The target is a low molecular weight protein tyrosine phosphatase from Paenibacillus, possibly just one domain of it. Its site was a largely helical surface with exposed strands, combining hydrophobic patches with charged side chains.

Target sequence: MKHILFVCTGNTCRSPMAEALLRKLATERGISLEVRSAGVAAMEGTSISHHAEAVLRDHEIYDSLTSSSLRSETVEWSDLILTLTGSHKQHVIHNFPHAADKTFTLKEFTEDDERYLRICRN

Starting binder, a 64-residue minibinder: QRRNRRETAAQRRIKRRWLRNPDLARIFLVVRLFMRRRGWLDPDDDDAADEDDDELFFRLLRAL

Here is the predicted structure of the unmutated complex.
């Protein structure tokens, strides 16, 4: 089973959004994976922001998501860690150096495919 | 080689393992573009919204 962890600061907006959207799209394509998100400075159990909830509702995602702090248990659970920024990536690697090889920004994880698709616009 | 190499051999192997499924590769990019279109990614990481993001985003959604 493939396990993905998204990471941002508070886990109230960006990484819960990435988690929910990736889970929805993977499910629609029949791709089996587990997705979680966490924050480098999260308050455990906080509800996600009202703005993030509204955006998820616009995409027919009604799950009640709560924030999680970035913990060693969740890092070890993951097969891939995707951070929203380079600062988040450095925080993960600083605090969990063993996870460095599986930790990428979302940009660096996807940028080769983006370049290819923009060149090949047909 | 890039001036500051950013990926180890282990990172490249992991990336290839995840991205060999073309549907999954497109899904990751859709997630990134969704976030970038909303201004939620860091322009200092050279990941600011682009004029062509809407065209690429909707093209990817149609292909999924």

The binder's second helix lay against target residues D101, F104 and F109. Its third helix ran across target L21, L22 and L25 toward R14, and the following loop and fourth helix reached target K107, L117 and R118. Every structure and outcome here came from computational prediction, and none from the bench.

The first variant carried A25→E, D42→E and R59→Y. Binder A25 had grazed target D113, loop residue D42 had rested on target T85, and R59 had hydrogen-bonded to the backbone of target L117. The combination was expected to hurt. E25 and E42 formed salt bridges with target R118 and R14, respectively, but Y59 found no stable partner, and binder R32 and R36 lost their bridges to target E114. The new charge pairs apparently did not cover those losses.

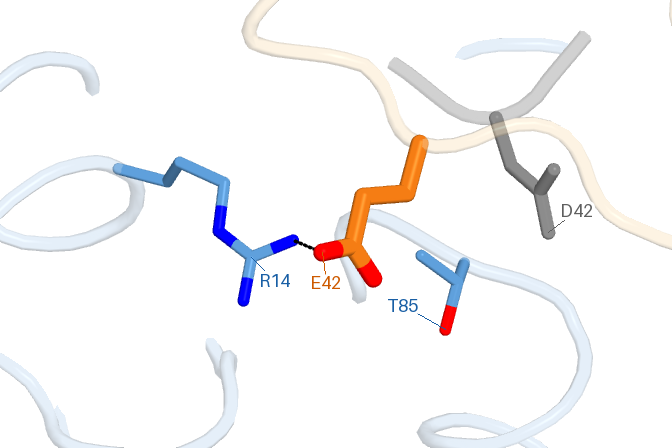
D42→E beside target R14 and T85, with the old side chain gray, the new one orange and target residues blue. These views use one predicted model apiece and draw its polar contacts as dashes; the description keeps to bonds found in a majority of the models.

V31→A, L33→Y and L60→N were then tried on the starting design. In the third helix, V31 had nestled against target A18, L21 and L22 and L33 had skimmed target E114, while L60 had lain on target L117. This set was predicted to be harmful. The binder shifted, A31 hardly reached its neighbors, and Y33 and N60 held no lasting contact. Removing hydrophobic surface probably loosened the fit.

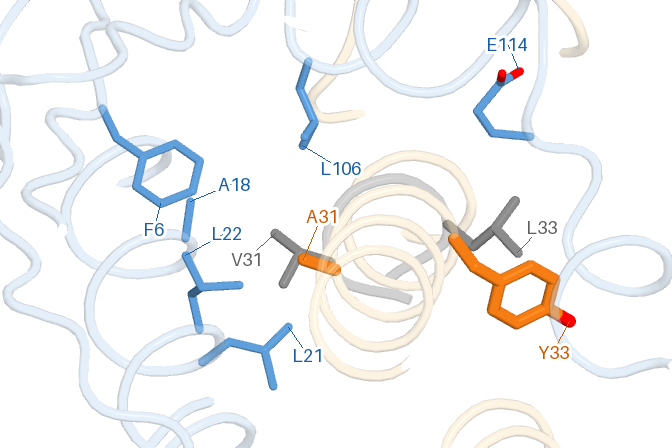
V31→A and L33→Y, with target A18, L21, L22 and E114.

Another variant combined Q1→S, I14→V and R38→G. Q1 had no regular partner, I14 in the second helix had touched target D101 and K102, and R38 had leaned on target V55. Together they were expected to help, and all were carried forward in the new best design so far. V14 met target F104, a suitably nonpolar neighbor, while S1 and G38 engaged nothing and binder W40 took over the contact with V55. The contacts did not clearly explain the gain.

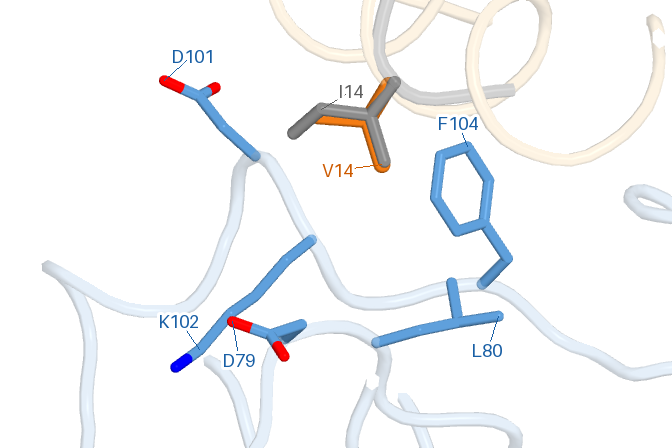
I14→V near target D101, K102 and F104.

Next came I27→Y, L29→W and D42→H. In the third helix, I27 had covered target L22, L25 and R29, and L29 had met target D113 and E114; D42 had sat on target T85. The prediction was that these would hurt. W29 spread onto target T110, Y116 and L117, but Y27 left L22 and H42 only brushed T85. Binder R32 and R36 again lost their bridges to E114, perhaps displaced by the bulky tryptophan.

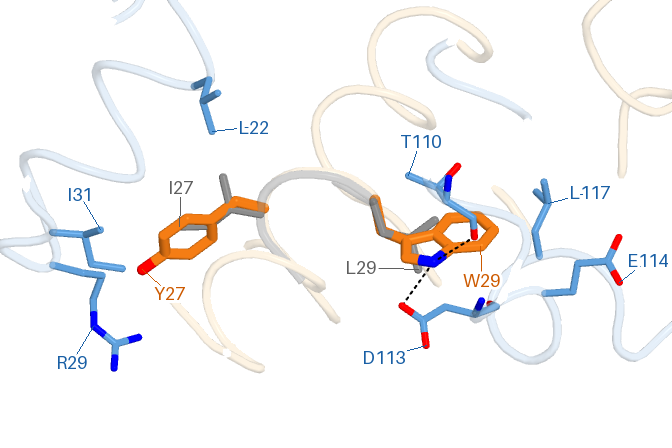
L29→W and I27→Y among target L22, R29, T110, E114 and L117.

A10→K, V30→R and V31→F changed residues that had touched, in turn, target D101, target L25, and the pocket formed by target F6, A18, L21 and L22. The variant was predicted to be very harmful. K10 stayed on D101, R30 nearly left L25, and F31 reached further, to target L25 and L106. However, the binder moved, and its F28 came away from target L22 and L80. The pocket may have been too tight for a ring.

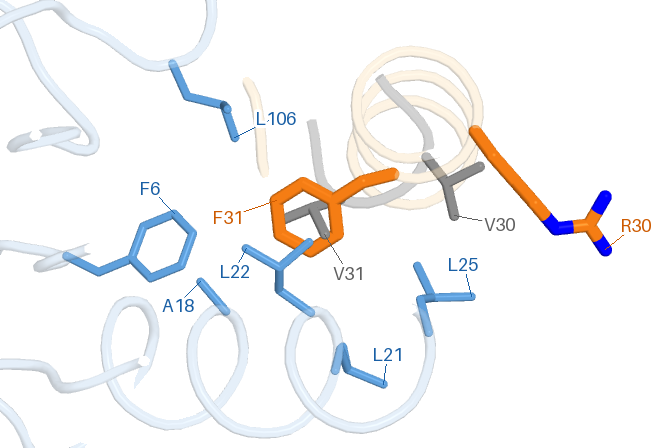
V31→F and V30→R, with target F6, A18, L21, L22 and L25.

D42→L was tested with E55→S and L61→M. D42 had rested on target T85; in the fourth helix, E55 had paired with target R121 and L61 had grazed target L25 and R29. These mutations were expected to hurt. L42 kept its contact, but S55 and M61 had none, and binder D50 lost its bridge to target R118. Weaker charge pairing with these arginines was a plausible cause.

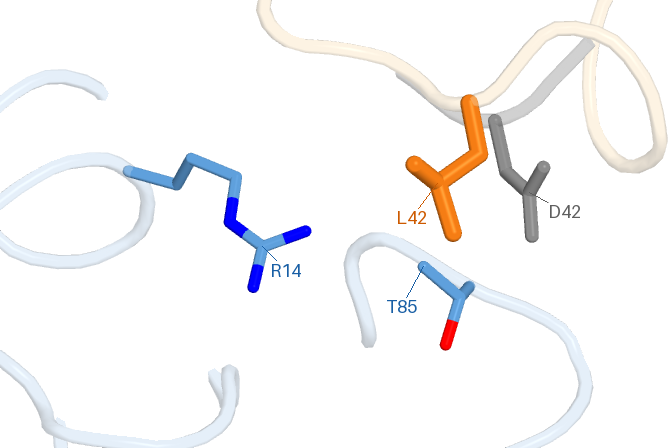
D42→L next to target R14 and T85.

The following variant had K15→Q, D52→G and L64→F. K15 had lain across target F104 and F109 and bonded to the backbone of target E108. D52 had bridged target R118 and R121, and the terminal L64 had touched target L25 and R29. The model predicted a harmful effect. Q15 and F64 largely preserved the old packing, whereas G52 gave up the salt bridges. Glycine also tends to destabilize helices, making it the likeliest culprit.

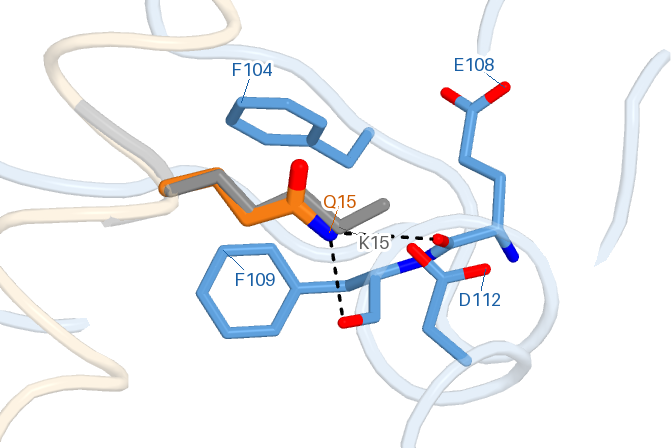
K15→Q with target F104, E108, F109 and D112.

W18→Q, W40→T and D50→K came together. In the second helix, W18 had covered target K2, I4, L33, D79, L80 and F109. In the loop, W40 had touched target R14, M17 and V55, and D50 had paired with target R118. This was expected to hurt badly. The binder shifted and neither Q18 nor T40 held on, while K50 bridged to target E114 but sat near the like-charged R118. Small polar groups probably could not replace so much ring surface.

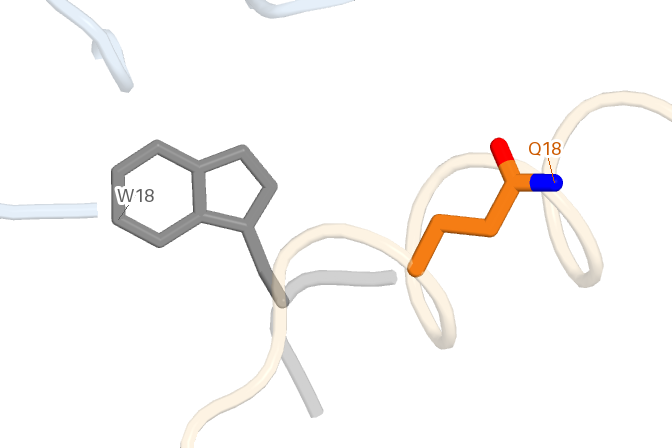
W18→Q, with the earlier binder laid onto the variant's pose and no target residue near enough to draw.

F28→W, R32→L and L41→N were made next. From the third helix, F28 had reached into a hydrophobic pocket of target I4, L22, L80, L82 and F109. R32 had hydrogen-bonded to target K107 and T110 and bridged to target E114, and L41 had touched target L84. The set was predicted to be severely harmful. No reliable placement of the binder emerged, so there were no contacts to interpret. An oversized ring and the loss of arginine's polar bonds were both possible causes.

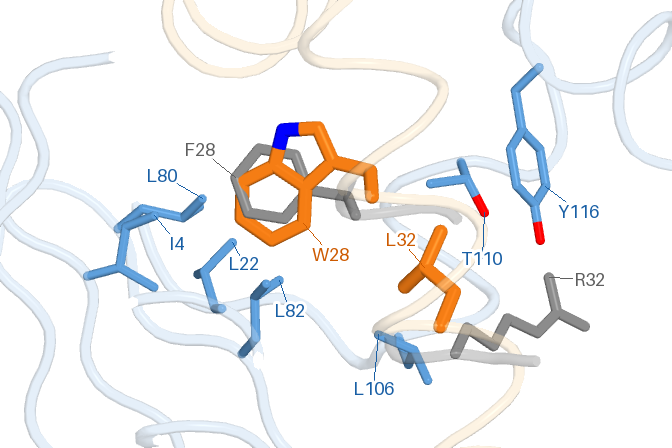
F28→W and R32→L, with target I4, L22, L80, L82 and T110.

In another variant, F28→K changed the same pocket residue, alongside L19→Y and L56→M. L19 had lain on target F109, and L56 on target L117 and R118. These were expected to hurt greatly. The model again could not place the binder with confidence. Burying a charge among nonpolar side chains is costly, so lysine was the natural suspect, though it was not tested alone.

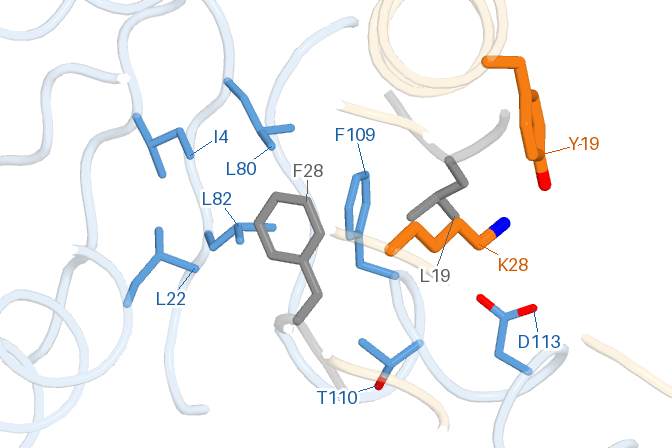
F28→K and L19→Y laid onto the earlier design's pose, near target I4, L22, L80 and F109.

F28→Q was combined with R36→E and D46→W. F28 had filled its pocket, R36 had paired with target E114, and loop residue D46 had skimmed target K107. A strongly harmful effect was predicted. Q28 retained only target F109, E36 just brushed K107, and W46 found no partner. Leaving the pocket underfilled and reversing a charge near E114 probably both contributed.

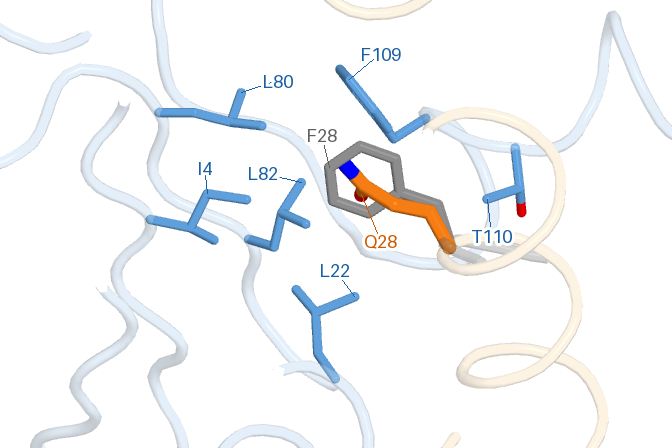
F28→Q with target I4, L22, L80, L82 and F109.

I27→R, G38→Y and W40→P followed. I27 had touched target L22, L25 and R29, G38 at the end of the third helix had been free, and W40 had covered target R14, M17 and V55. This variant was predicted to be helpful and became the best design so far, with all its mutations retained. R27 hydrogen-bonded to the backbone of L25, despite the nearby positive charge of R29. Y38 lay on target V55 and H59, its backbone bonding to target H51, and P40 met target C13 and R14. Tyrosine may have replaced the tryptophan's packing while proline stiffened the loop, but their shares could not be separated.

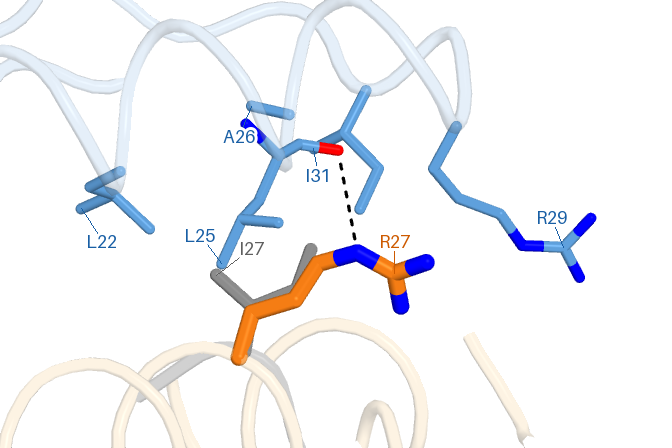
I27→R among target L22, L25, A26, R29 and I31.

The next mutations were R2→P, V14→F and F28→L. R2 had made no steady contact, V14 had touched target F104, and F28 had occupied its pocket. They were predicted to be harmless, with no clear gain, and were not kept. P2 stayed free and L28 held only target L22 and F109, while F14 extended to target L80, K102 and F109. Leucine kept the position nonpolar, and the new ring at 14 may have made up for its smaller size.

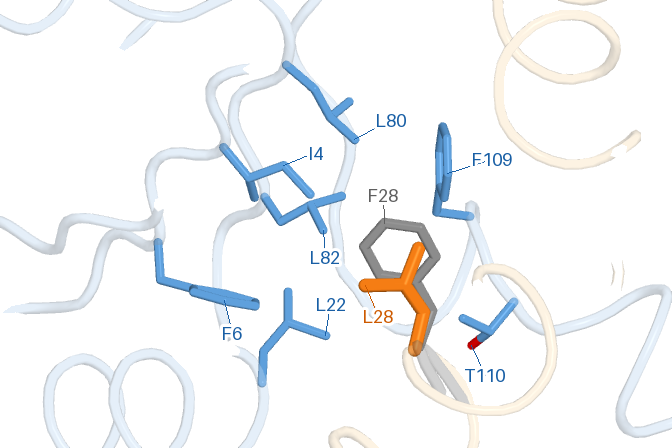
F28→L with target I4, L22, L80, L82 and F109.

Q11→L, F28→Y and L64→K were tried together. Q11 had bonded to the backbone of target A100 and touched target D101 and F104, F28 had sat in its pocket, and L64 had rested on target L25. The variant was expected to hurt a great deal. The binder adopted a different pose, with L11 on target F104, E108 and F109, Y28 on target F109 and L117, and K64 free. The pocket may not have accommodated a hydroxyl, and leucine could not supply glutamine's hydrogen bond.

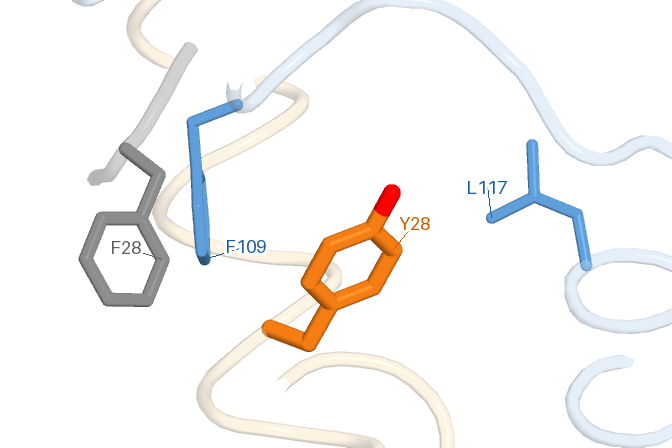
F28→Y near target F109 and L117, with the earlier binder laid onto the variant's pose.

W18→Y came with P40→W and D53→Q. W18 had spanned target K2, I4, D79, L80 and F109, P40 had touched target C13 and R14, and D53 had bridged to target R118. The combination was predicted to be harmful. Y18 kept most of the patch, but W40 only grazed target L84 and Q53 lost the bridge. The restored tryptophan did not recover its earlier contacts, possibly because binder Y38 now occupied part of that surface.

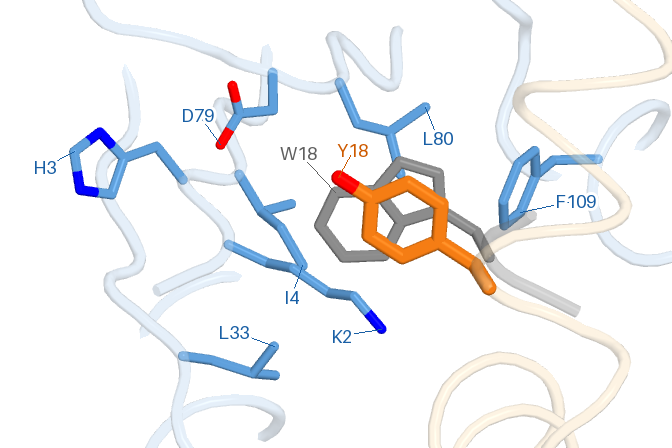
W18→Y with target K2, I4, D79, L80 and F109.

A further variant contained R3→D, W18→R and D45→L. R3 had sat near the like-charged target K107, W18 on its strand patch, and D45 on target T85. These were expected to hurt. D3 had no partner and L45 made only glancing contacts. R18 kept target F109 and bridged to target D113 but left the strands, suggesting that a charge pair was a poor trade for broad aromatic packing.

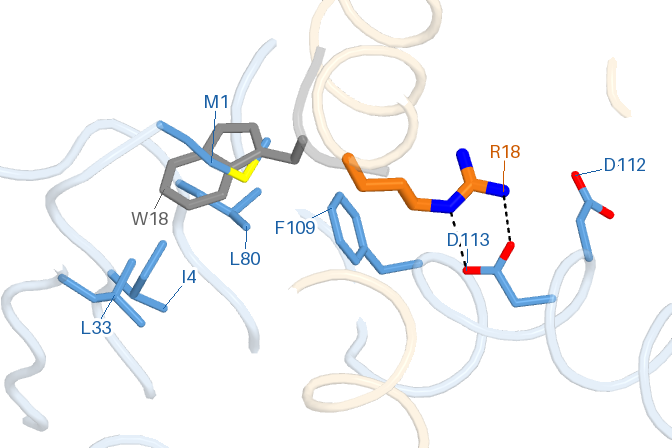
W18→R with target I4, L80, F109 and D113.

L24→Y, R27→L and P40→D were also tested. L24 had touched target I31 and L33, R27 had bonded to the backbone of target L25, and P40 had met target C13 and R14. Their predicted effect was harmful. Y24 added target K2 and L27 packed on target L22, L25, A26 and I31, but D40 hardly touched its neighbors. The backbone bond disappeared, as did the bridge from binder D23 to target R29, and the extra packing apparently did not compensate.

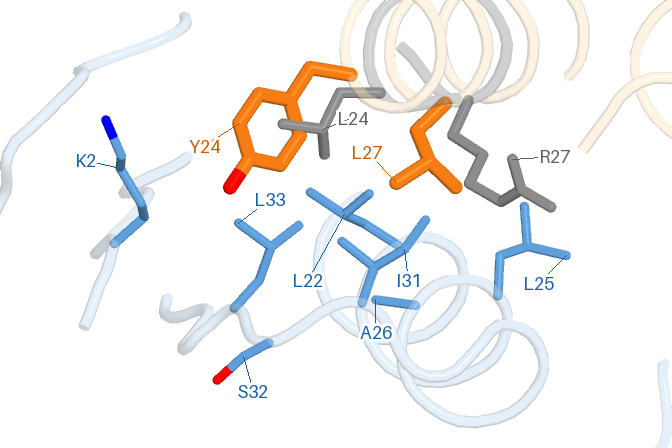
R27→L and L24→Y near target K2, L22, L25, I31 and L33.

D23→S, L24→I and D50→T altered residues that had, respectively, bridged to target R29, touched target I31 and L33, and rested on target R118. The set was expected to make little difference and was not adopted. I24 kept I31, while S23 and T50 made only faint contacts. The bridge to R29 therefore seemed dispensable in this setting.

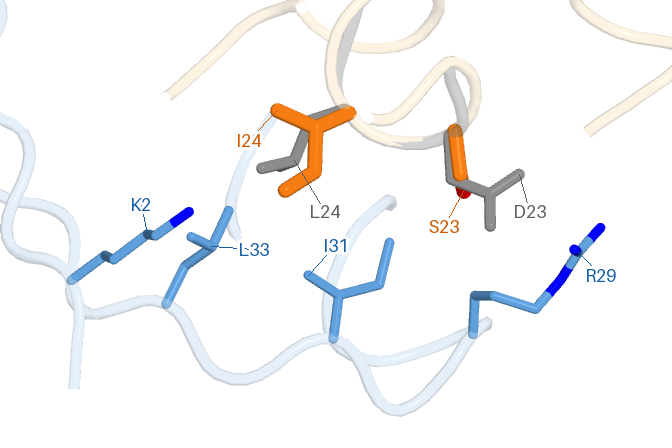
L24→I and D23→S with target R29, I31 and L33.

V30→Q, P40→D and R59→H replaced residues that had packed on target L25, met target C13 and R14, and bonded to the backbone of target L117, respectively. This variant was expected to hurt. Q30 stayed on L25, but D40 and H59 lost their partners, and binder R27 and R32 lost hydrogen bonds to target L25 and T110. Histidine may have lacked arginine's reach, and aspartate the rigidity of proline.

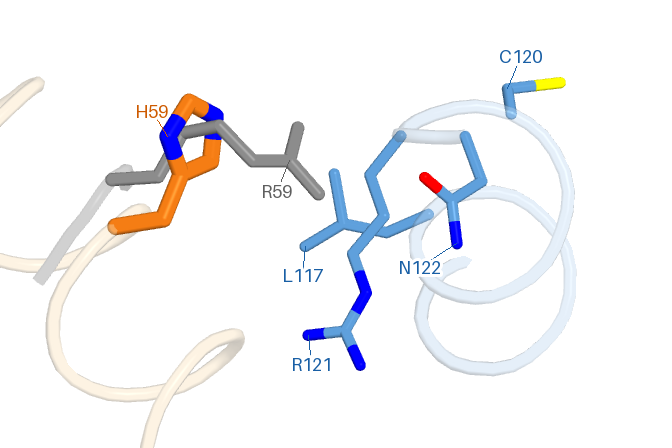
R59→H near target L117, C120, R121 and N122.

The best design overall carried Q1→S, I14→V, I27→R, R38→Y (by way of glycine) and W40→P. It was predicted to improve on the start, and its interface was modelled with confidence.

Final binder: SRRNRRETAAQRRVKRRWLRNPDLARRFLVVRLFMRRYGPLDPDDDDAADEDDDELFFRLLRAL

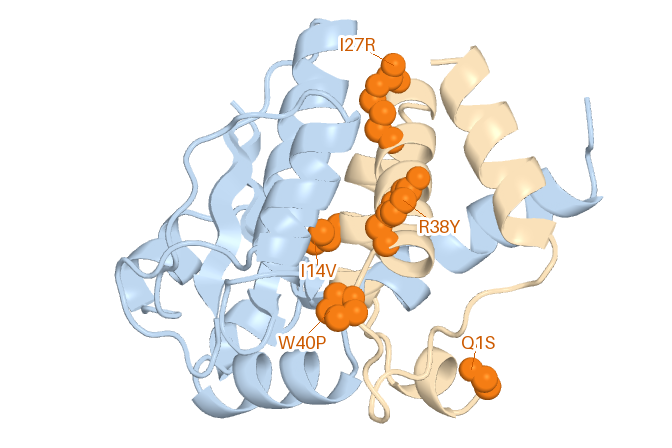
The whole final complex, with the target pale blue, the binder pale orange and side chains that differ from the start as orange spheres.

Since mutations always came in groups, the preferences at single positions remained inferences. The predictions favored a well-fitted hydrophobic core: phenylalanine at binder position 28, in the pocket of target I4, L22, L80, L82 and F109; tryptophan at 18, over the neighboring strands; and valine at 31, against target A18, L21 and L22. Leucine at 28 was tolerated in a variant that also had phenylalanine at 14.

Around that core, they favored arginine at 27 for the backbone of target L25, tyrosine at 38 for target V55 and H59, and proline at 40. The better designs also kept binder R32 and R36 facing target E114, R59 reaching the backbone of target L117, and fourth-helix acids near target R118. They disfavored variants with a polar, charged or larger side chain at 28, any tested replacement for W18, a smaller or bulkier residue at 31, or aspartate at 40.